Designing a minibinder against a protein-tyrosine-phosphatase

Our target is a protein-tyrosine-phosphatase from Alphaproteobacteria.

Target sequence: MVIGILFVCTGNTCRSPMAVGVMRSLVRRAGVEHAVQIGSAGTGVRHAGQPPSPLALKAAACCGHDIAGHRSRPLTADDIARFTHPLAMAQTHLAALRALAPPGLAERPRMFGDHDVADPHGGSAQDYERALDLIEAGCVGLLAHLRATLEKS

Starting binder sequence: MSLREERRRLFREAERMIDSNASSDEFAEAMRRAFELVGLDPDMPEEVRRKIRKLRRVKFKYGVFSGEPGSPEYEEVREAFREVYRDVMR

In silico complex, binder last:
Amino acid sequence: MVIGILFVCTGNTCRSPMAVGVMRSLVRRAGVEHAVQIGSAGTGVRHAGQPPSPLALKAAACCGHDIAGHRSRPLTADDIARFTHPLAMAQTHLAALRALAPPGLAERPRMFGDHDVADPHGGSAQDYERALDLIEAGCVGLLAHLRATLEKS
Amino acid sequence: MSLREERRRLFREAERMIDSNASSDEFAEAMRRAFELVGLDPDMPEEVRRKIRKLRRVKFKYGVFSGEPGSPEYEEVREAFREVYRDVMR
Repeated sequence: MVIGILFVCTGNTCRSPMAVGVMRSLVRRAGVEHAVQIGSAGTGVRHAGQPPSPLALKAAACCGHDIAGHRSRPLTADDIARFTHPLAMAQTHLAALRALAPPGLAERPRMFGDHDVADPHGGSAQDYERALDLIEAGCVGLLAHLRATLEKS
Repeated sequence: MSLREERRRLFREAERMIDSNASSDEFAEAMRRAFELVGLDPDMPEEVRRKIRKLRRVKFKYGVFSGEPGSPEYEEVREAFREVYRDVMR
């Protein structure tokens, strides 16, 4: 079974690209990257194909997470069917995921972590670093869960 | 309990673990919890943020947190953590 992780925020240029970068680094170092598909999407993307914001690129790069190739895309209902773990980076994203979910899949979306990852857009480099602290913590917990799941299968 | 009080409690727990040579897994979980609260704190001074960036780099250099107590990997993480700890507990 392939585990599909989808990180969902609003613009798909700040929080969710950083989460993709962190999670890819973790699964590679843990040796499980072939068992996990990682993607992201935005609830409010008007112009697909945008790169990550400059401060997101900078924050991720300082810790070795290369997200320069990431391009924004809108969230679709098909994403919720295709990814086993659609993860909302804030409560507003969880509500959007559940509202969009196909029949029978409304309970599949979950919160990424215990707390909202605050939107760093328009903020300082420190706002991006605080978001990255929460993203890193959440991805560490997610990796532990995935490894336990993979061992059972 | 306030966010600052909970942050101090979690950092103290992690420090006890590294002082007692806790396993990498136990220390990593304690750090994860402590760093979640760091991400929630908008008032962290830049000097402390710099030390947090260094600790983050060291953690990812060796995986999330790996190595056995006494190894160079473990000791590098321990030292970077203690720099953050001293500032957080001030």

All structures and changes in binding described here come from computational prediction, not from laboratory measurement.

We begin with the binder edits Pro42→Ser + Lys59→Tyr, which are predicted to be beneficial. On helix 3, position 59 trades a salt bridge with target Glu136 for packing against target Val140, a nonpolar surface suited to an aromatic ring. Loop residue 42 stops grazing target Arg130. Elsewhere, binder Arg49 lets go of target Glu129, while helix 2 gains contacts with target Asp133, Ala137 and Gly141. The gain may come from this wider rearrangement, and both edits enter the working design.

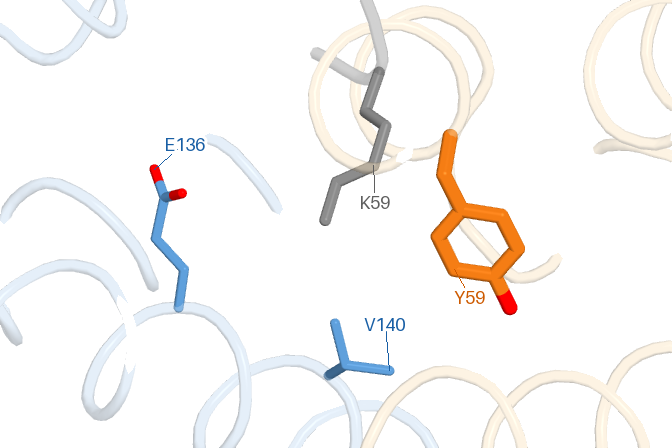
Lys59→Tyr near target Glu136 and Val140, with the old side chain in gray, the new one in orange and target residues in blue. Here and below, any dashes link polar atoms that lie close in one sampled model; the discussion ignores those that don't recur across predictions.

Next comes Phe60→Arg + Lys61→Glu, and the calculation strongly disfavors it. On helix 3, Phe60 rests against target Leu26, Glu136 and Val140, while Lys61 only brushes target Arg29. The candidate cannot be placed reliably, so we have no new contacts to read, but a charge between leucine and valine is plausibly costly.

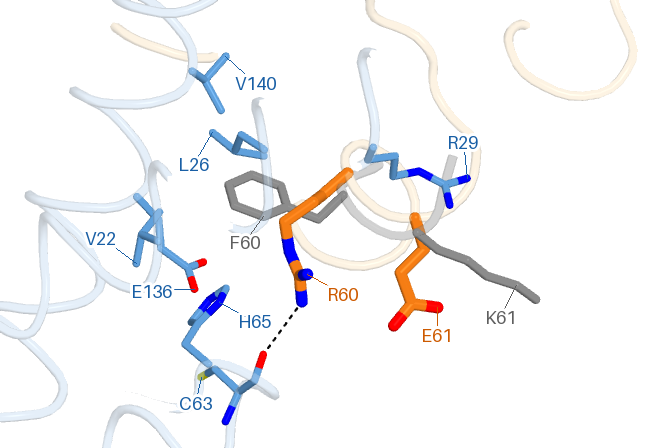
Phe60→Arg + Lys61→Glu with target Leu26, Arg29, Glu136 and Val140.

For Ala28→Glu + Phe65→Val, the predicted effect is strongly negative. Ala28 on helix 2 lightly touches target Val140, and loop residue Phe65 skims target Arg147. No dependable binding arrangement emerges, and such faint contacts do not explain why.

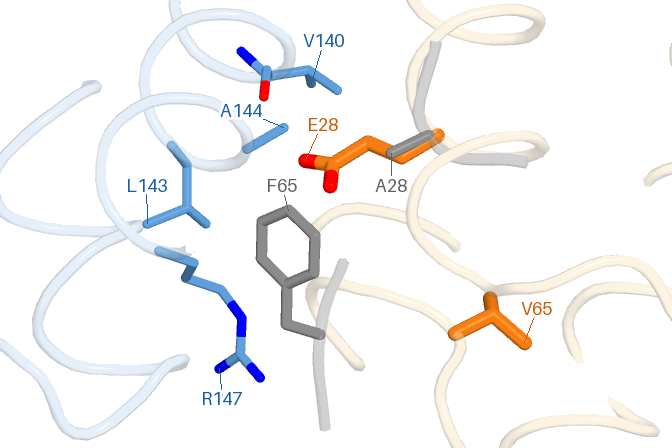
Ala28→Glu + Phe65→Val, overlaid on the working design's pose, near target Val140 and Arg147.

Arg32→Leu + Phe35→Val is predicted to be highly deleterious. These helix 2 residues both engage the target: Arg32 forms a salt bridge with its Asp114 and lies against its Val140 and Gly141, while Phe35 covers its Ala137. The candidate's placement is uncertain. Losing the charge, the ring or both could be responsible.

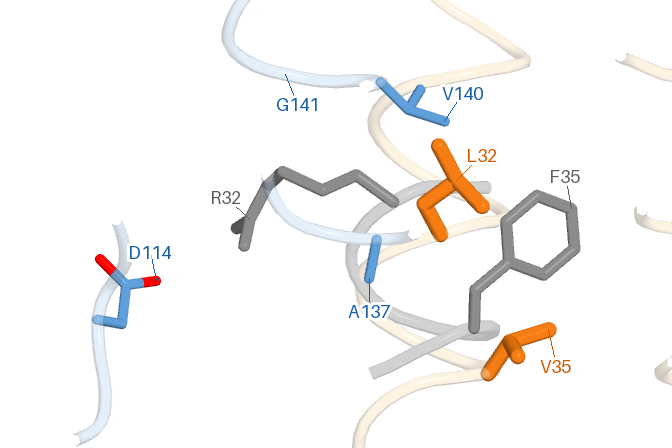
Arg32→Leu + Phe35→Val, overlaid on the working design's pose, beside target Asp114, Ala137, Val140 and Gly141.

The calculation also strongly disfavors Gly39→Glu + Lys61→Tyr. Gly39 on helix 2 sits just within reach of target Arg130, Asp133 and Leu134, and Lys61 has only its glancing contact with target Arg29. Glutamate might crowd that spot or repel the aspartate, though we have no trustworthy complex to check.

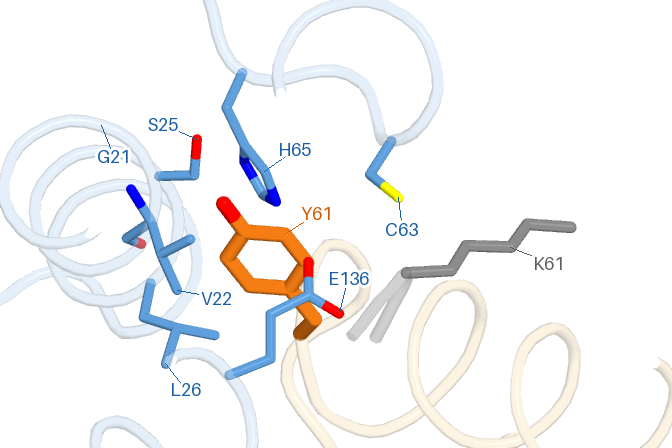
Lys61→Tyr, overlaid on the working design's pose, near target Val22, Ser25 and Leu26.

With Arg57→Leu + Phe60→Ala, the predicted effect is negative. Arg57 on helix 3 contacts target Cys63 and forms a salt bridge with target Glu136, whereas leucine merely grazes target Arg29. Ala60 still meets target Leu26 but falls short of Glu136 and Val140. New contacts elsewhere, including a salt bridge from binder Arg49 to target Asp133, apparently do not compensate.

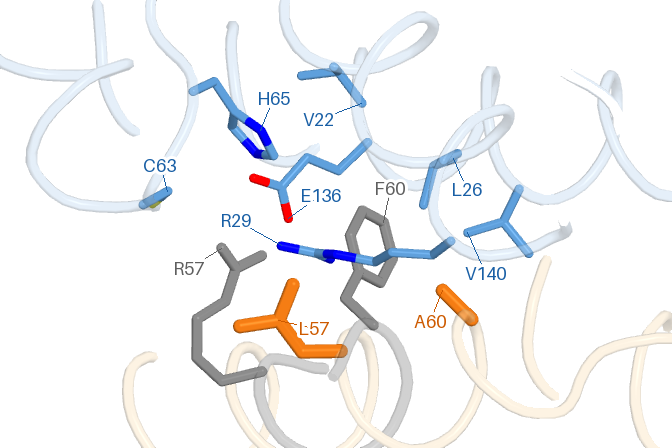
Arg57→Leu + Phe60→Ala among target Leu26, Arg29, Cys63, Glu136 and Val140.

Arg57→Leu + Gly63→Tyr is likewise predicted to be deleterious. Here Leu57 stays against target Cys63, but cannot form the salt bridge. Loop position 63, formerly just touching target Arg29, now lays a ring on target Leu143, while binder Phe35 and Val38 lose their packing. Both Leu57 candidates give up the bridge to target Glu136, which suggests it is useful at this stage.

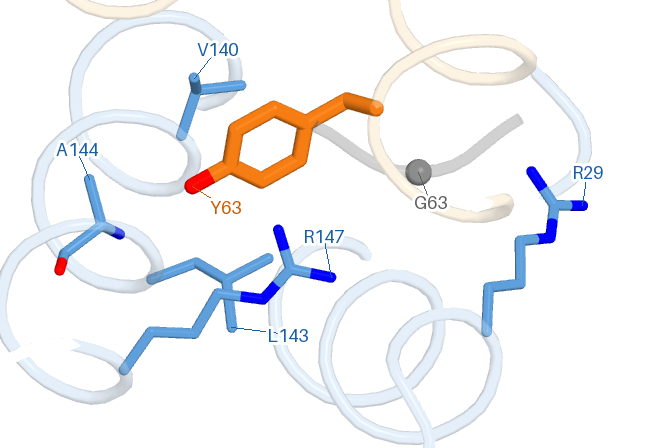
Gly63→Tyr near target Arg29, Leu143 and Arg147.

Now take Arg16→Glu + Ser42→Pro, which is favored by the calculation. Neither position 16 on helix 1 nor loop position 42 holds a steady target contact before or after, so the contacts offer no explanation. Restoring proline may stiffen the loop, or the change in overall charge may help. The working design takes both edits.

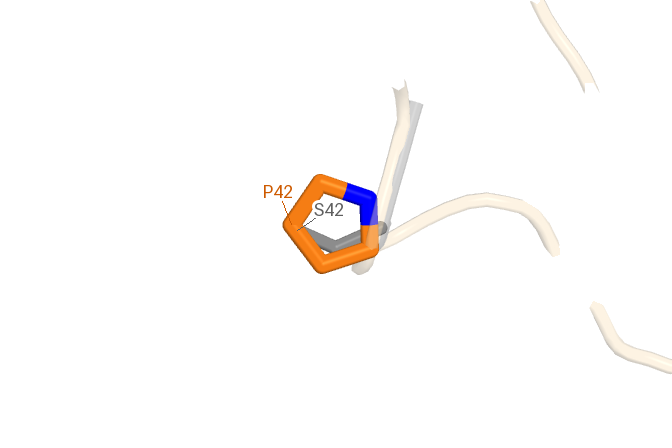
Ser42→Pro, with no target residue close enough to be drawn.

Glu36→Met + Phe60→Val has a negative predicted effect. Glu36 on helix 2 hydrogen-bonds to target His115 and leans on target Leu134, close to the like charge of target Asp114. Methionine removes that repulsion but only packs against the histidine. Val60, like alanine before it, keeps target Leu26 and loses Glu136 and Val140, suggesting it is too short.

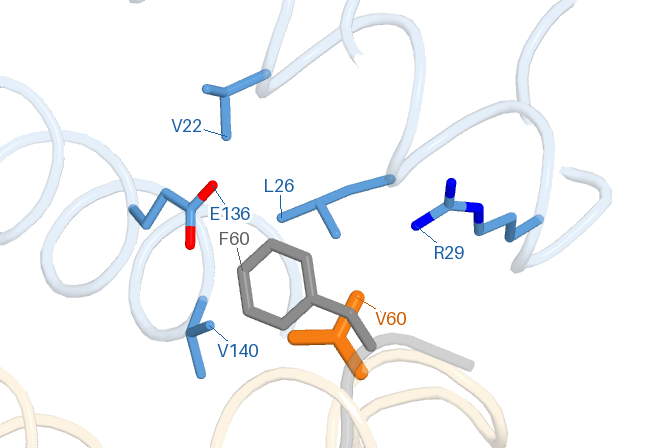
Phe60→Val facing target Leu26, Glu136 and Val140.

Ala14→Leu + Phe60→Arg is strongly disfavored by the calculation. Ala14 on helix 1 has no lasting contact with the target, and the candidate finds no convincing docked position. Suspicion therefore falls on replacing the ring that spans target Leu26 and Val140.

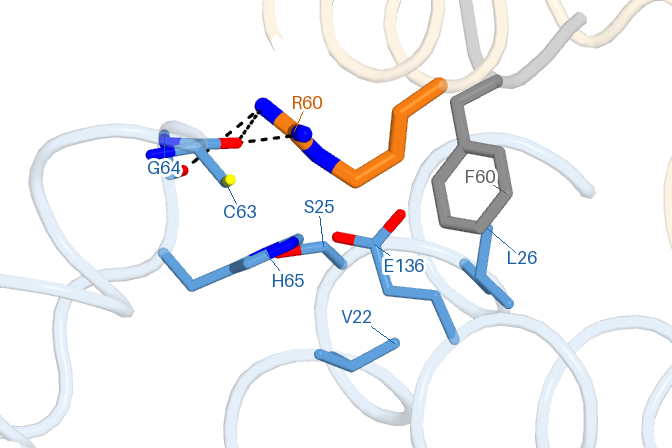
Phe60→Arg near target Val22, Leu26 and Glu136.

For Leu3→Arg + Phe60→Arg, the predicted effect is again strongly negative. Leu3, also on helix 1, makes no steady target contact, and the new complex is unresolved. Arg60 has now fared badly with three different partners, so this largely nonpolar site probably resists its charge, despite the nearby target Glu136.

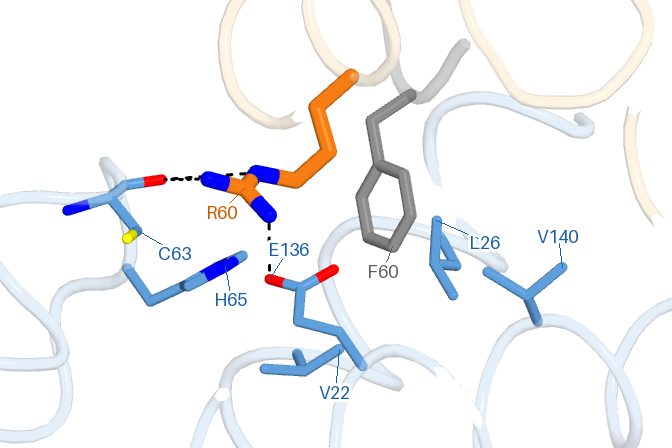
Phe60→Arg beside target Leu26, Glu136 and Val140.

Arg32→Lys + Arg49→Met is predicted to be severely deleterious. Arg32 pairs with target Asp114 and touches target Gly141, while Arg49 on helix 3 sits near the like charge of target Arg130. Removing that repulsion ought to help, so perhaps lysine cannot match the reach and hydrogen bonding of Arg32. With paired edits and no reliable pose, that remains an inference.

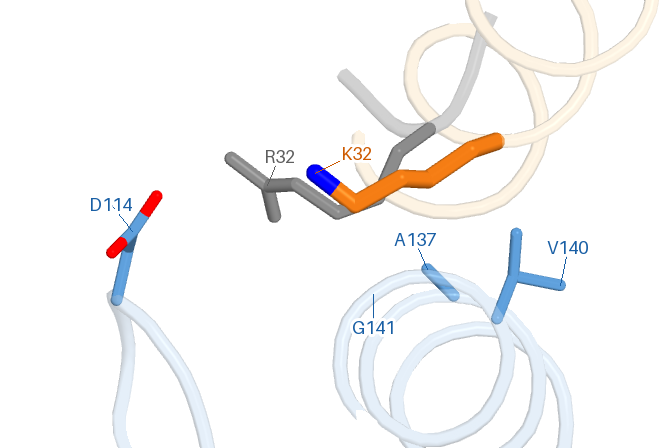
Arg32→Lys with target Asp114, Ala137 and Gly141.

We turn to Glu36→Asp + Phe60→Met, which the calculation strongly favors. Asp36 loses the hydrogen bond to target His115 but stays against target Leu134 and near target Asp114. Met60 preserves the packing on target Leu26, Glu136 and Val140. Binder Val64 now reaches target Val140 too, although binder Arg53 approaches the like charge of target Arg130. Long, flexible methionine may fill the site while letting its neighbors settle, but we cannot separate its share from that of Asp36. Both edits join the working design.

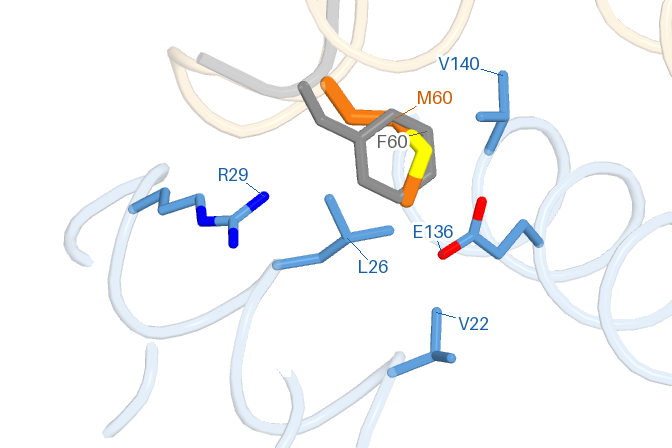
Phe60→Met among target Leu26, Glu136 and Val140.

The predicted effect of Pro42→Arg + Arg56→Leu is large and negative. Arg56 on helix 3 packs against target Asp133 and Glu136 and forms salt bridges with both, whereas leucine retains only packing on the glutamate. Where Pro42 scarcely met target Arg130, arginine now presses a like charge against it. Both changes plausibly worsen the charge match.

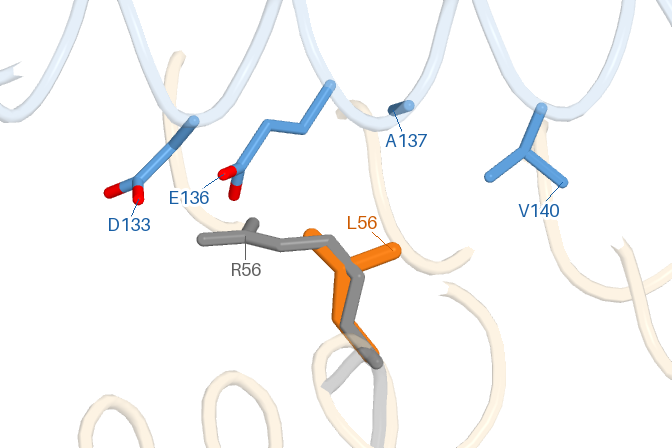
Arg56→Leu opposite target Asp133 and Glu136.

Lys61→Trp + Val64→Trp is heavily disfavored by the calculation. Lys61 only skims target Arg29, but loop residue Val64 nestles against target Val140 and Leu143, with its backbone hydrogen-bonded to target Arg147. Tryptophan may be too bulky there, although the candidate's placement is too uncertain to tell.

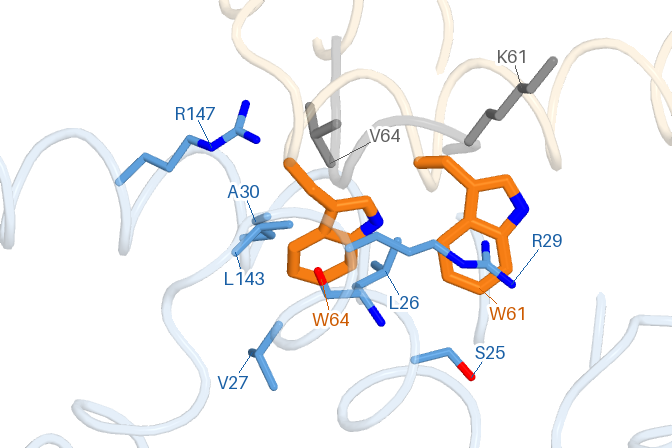
Lys61→Trp + Val64→Trp, overlaid on the working design's pose, near target Arg29, Leu143 and Arg147.

Gly39→Glu + Lys61→Glu is predicted to be strongly deleterious. Gly39 lies at the edge of target Arg130, Asp133 and Leu134, Lys61 brushes target Arg29, and the candidate yields no credible complex. Crowding or repulsion at position 39 is again possible, but every candidate that changes Lys61 also fares badly, so the cause stays open.

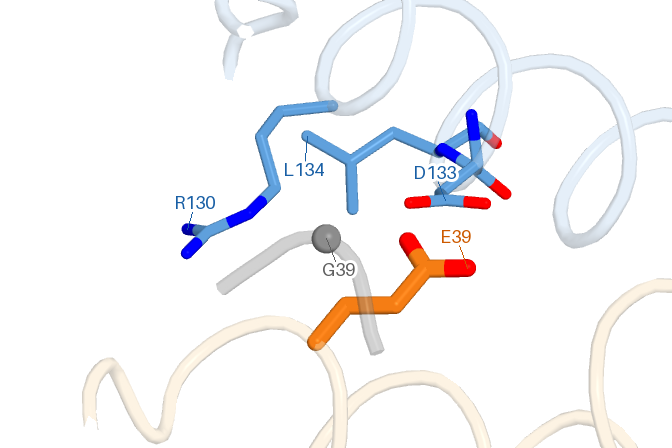
Gly39→Glu, overlaid on the working design's pose, beside target Arg130, Asp133 and Leu134.

The best design overall thus carries Arg16→Glu + Glu36→Asp + Lys59→Tyr + Phe60→Met, with proline restored at position 42. The calculation strongly favors it over the start, and its interface is predicted with confidence.

Final binder sequence: MSLREERRRLFREAEEMIDSNASSDEFAEAMRRAFDLVGLDPDMPEEVRRKIRKLRRVYMKYGVFSGEPGSPEYEEVREAFREVYRDVMR

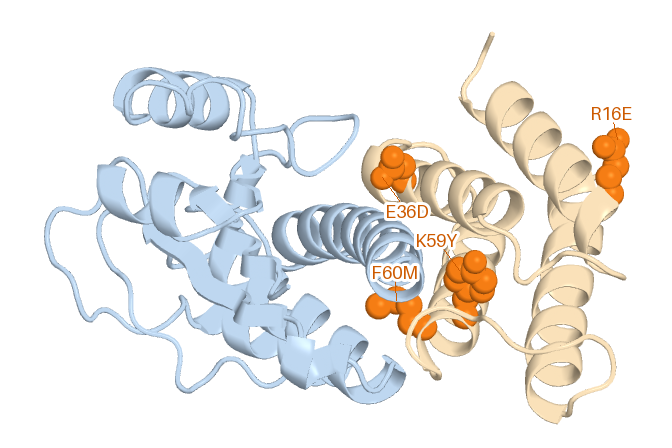
The whole final complex, with the target in pale blue, the binder in pale orange and side chains that differ from the start as orange spheres.

So what does this target want? The predictions favor nonpolar cover over its Leu26, Ala137, Val140 and Leu143. The binder supplies this with a long, uncharged side chain at 60, methionine in the best design, along with aromatic rings at 35 and 59 and a compact valine at 64. Nearby, binder Asp36 and Leu40 rest on target Leu134.

Around that patch, the predictions favor arginines facing acids: binder Arg32 with target Asp114, binder Arg53 with target Asp133, and binder Arg56 with target Asp133 and Glu136. Binder Ser66 and the Val64 backbone add hydrogen bonds to target Arg147.

They argue against arginine or a short side chain at binder position 60, replacing Arg32 or Arg56, glutamate at 39 and tryptophan at 64, and they give reason to leave Lys61 alone. Because the edits all come in pairs, these preferences are inferences, best supported at position 60.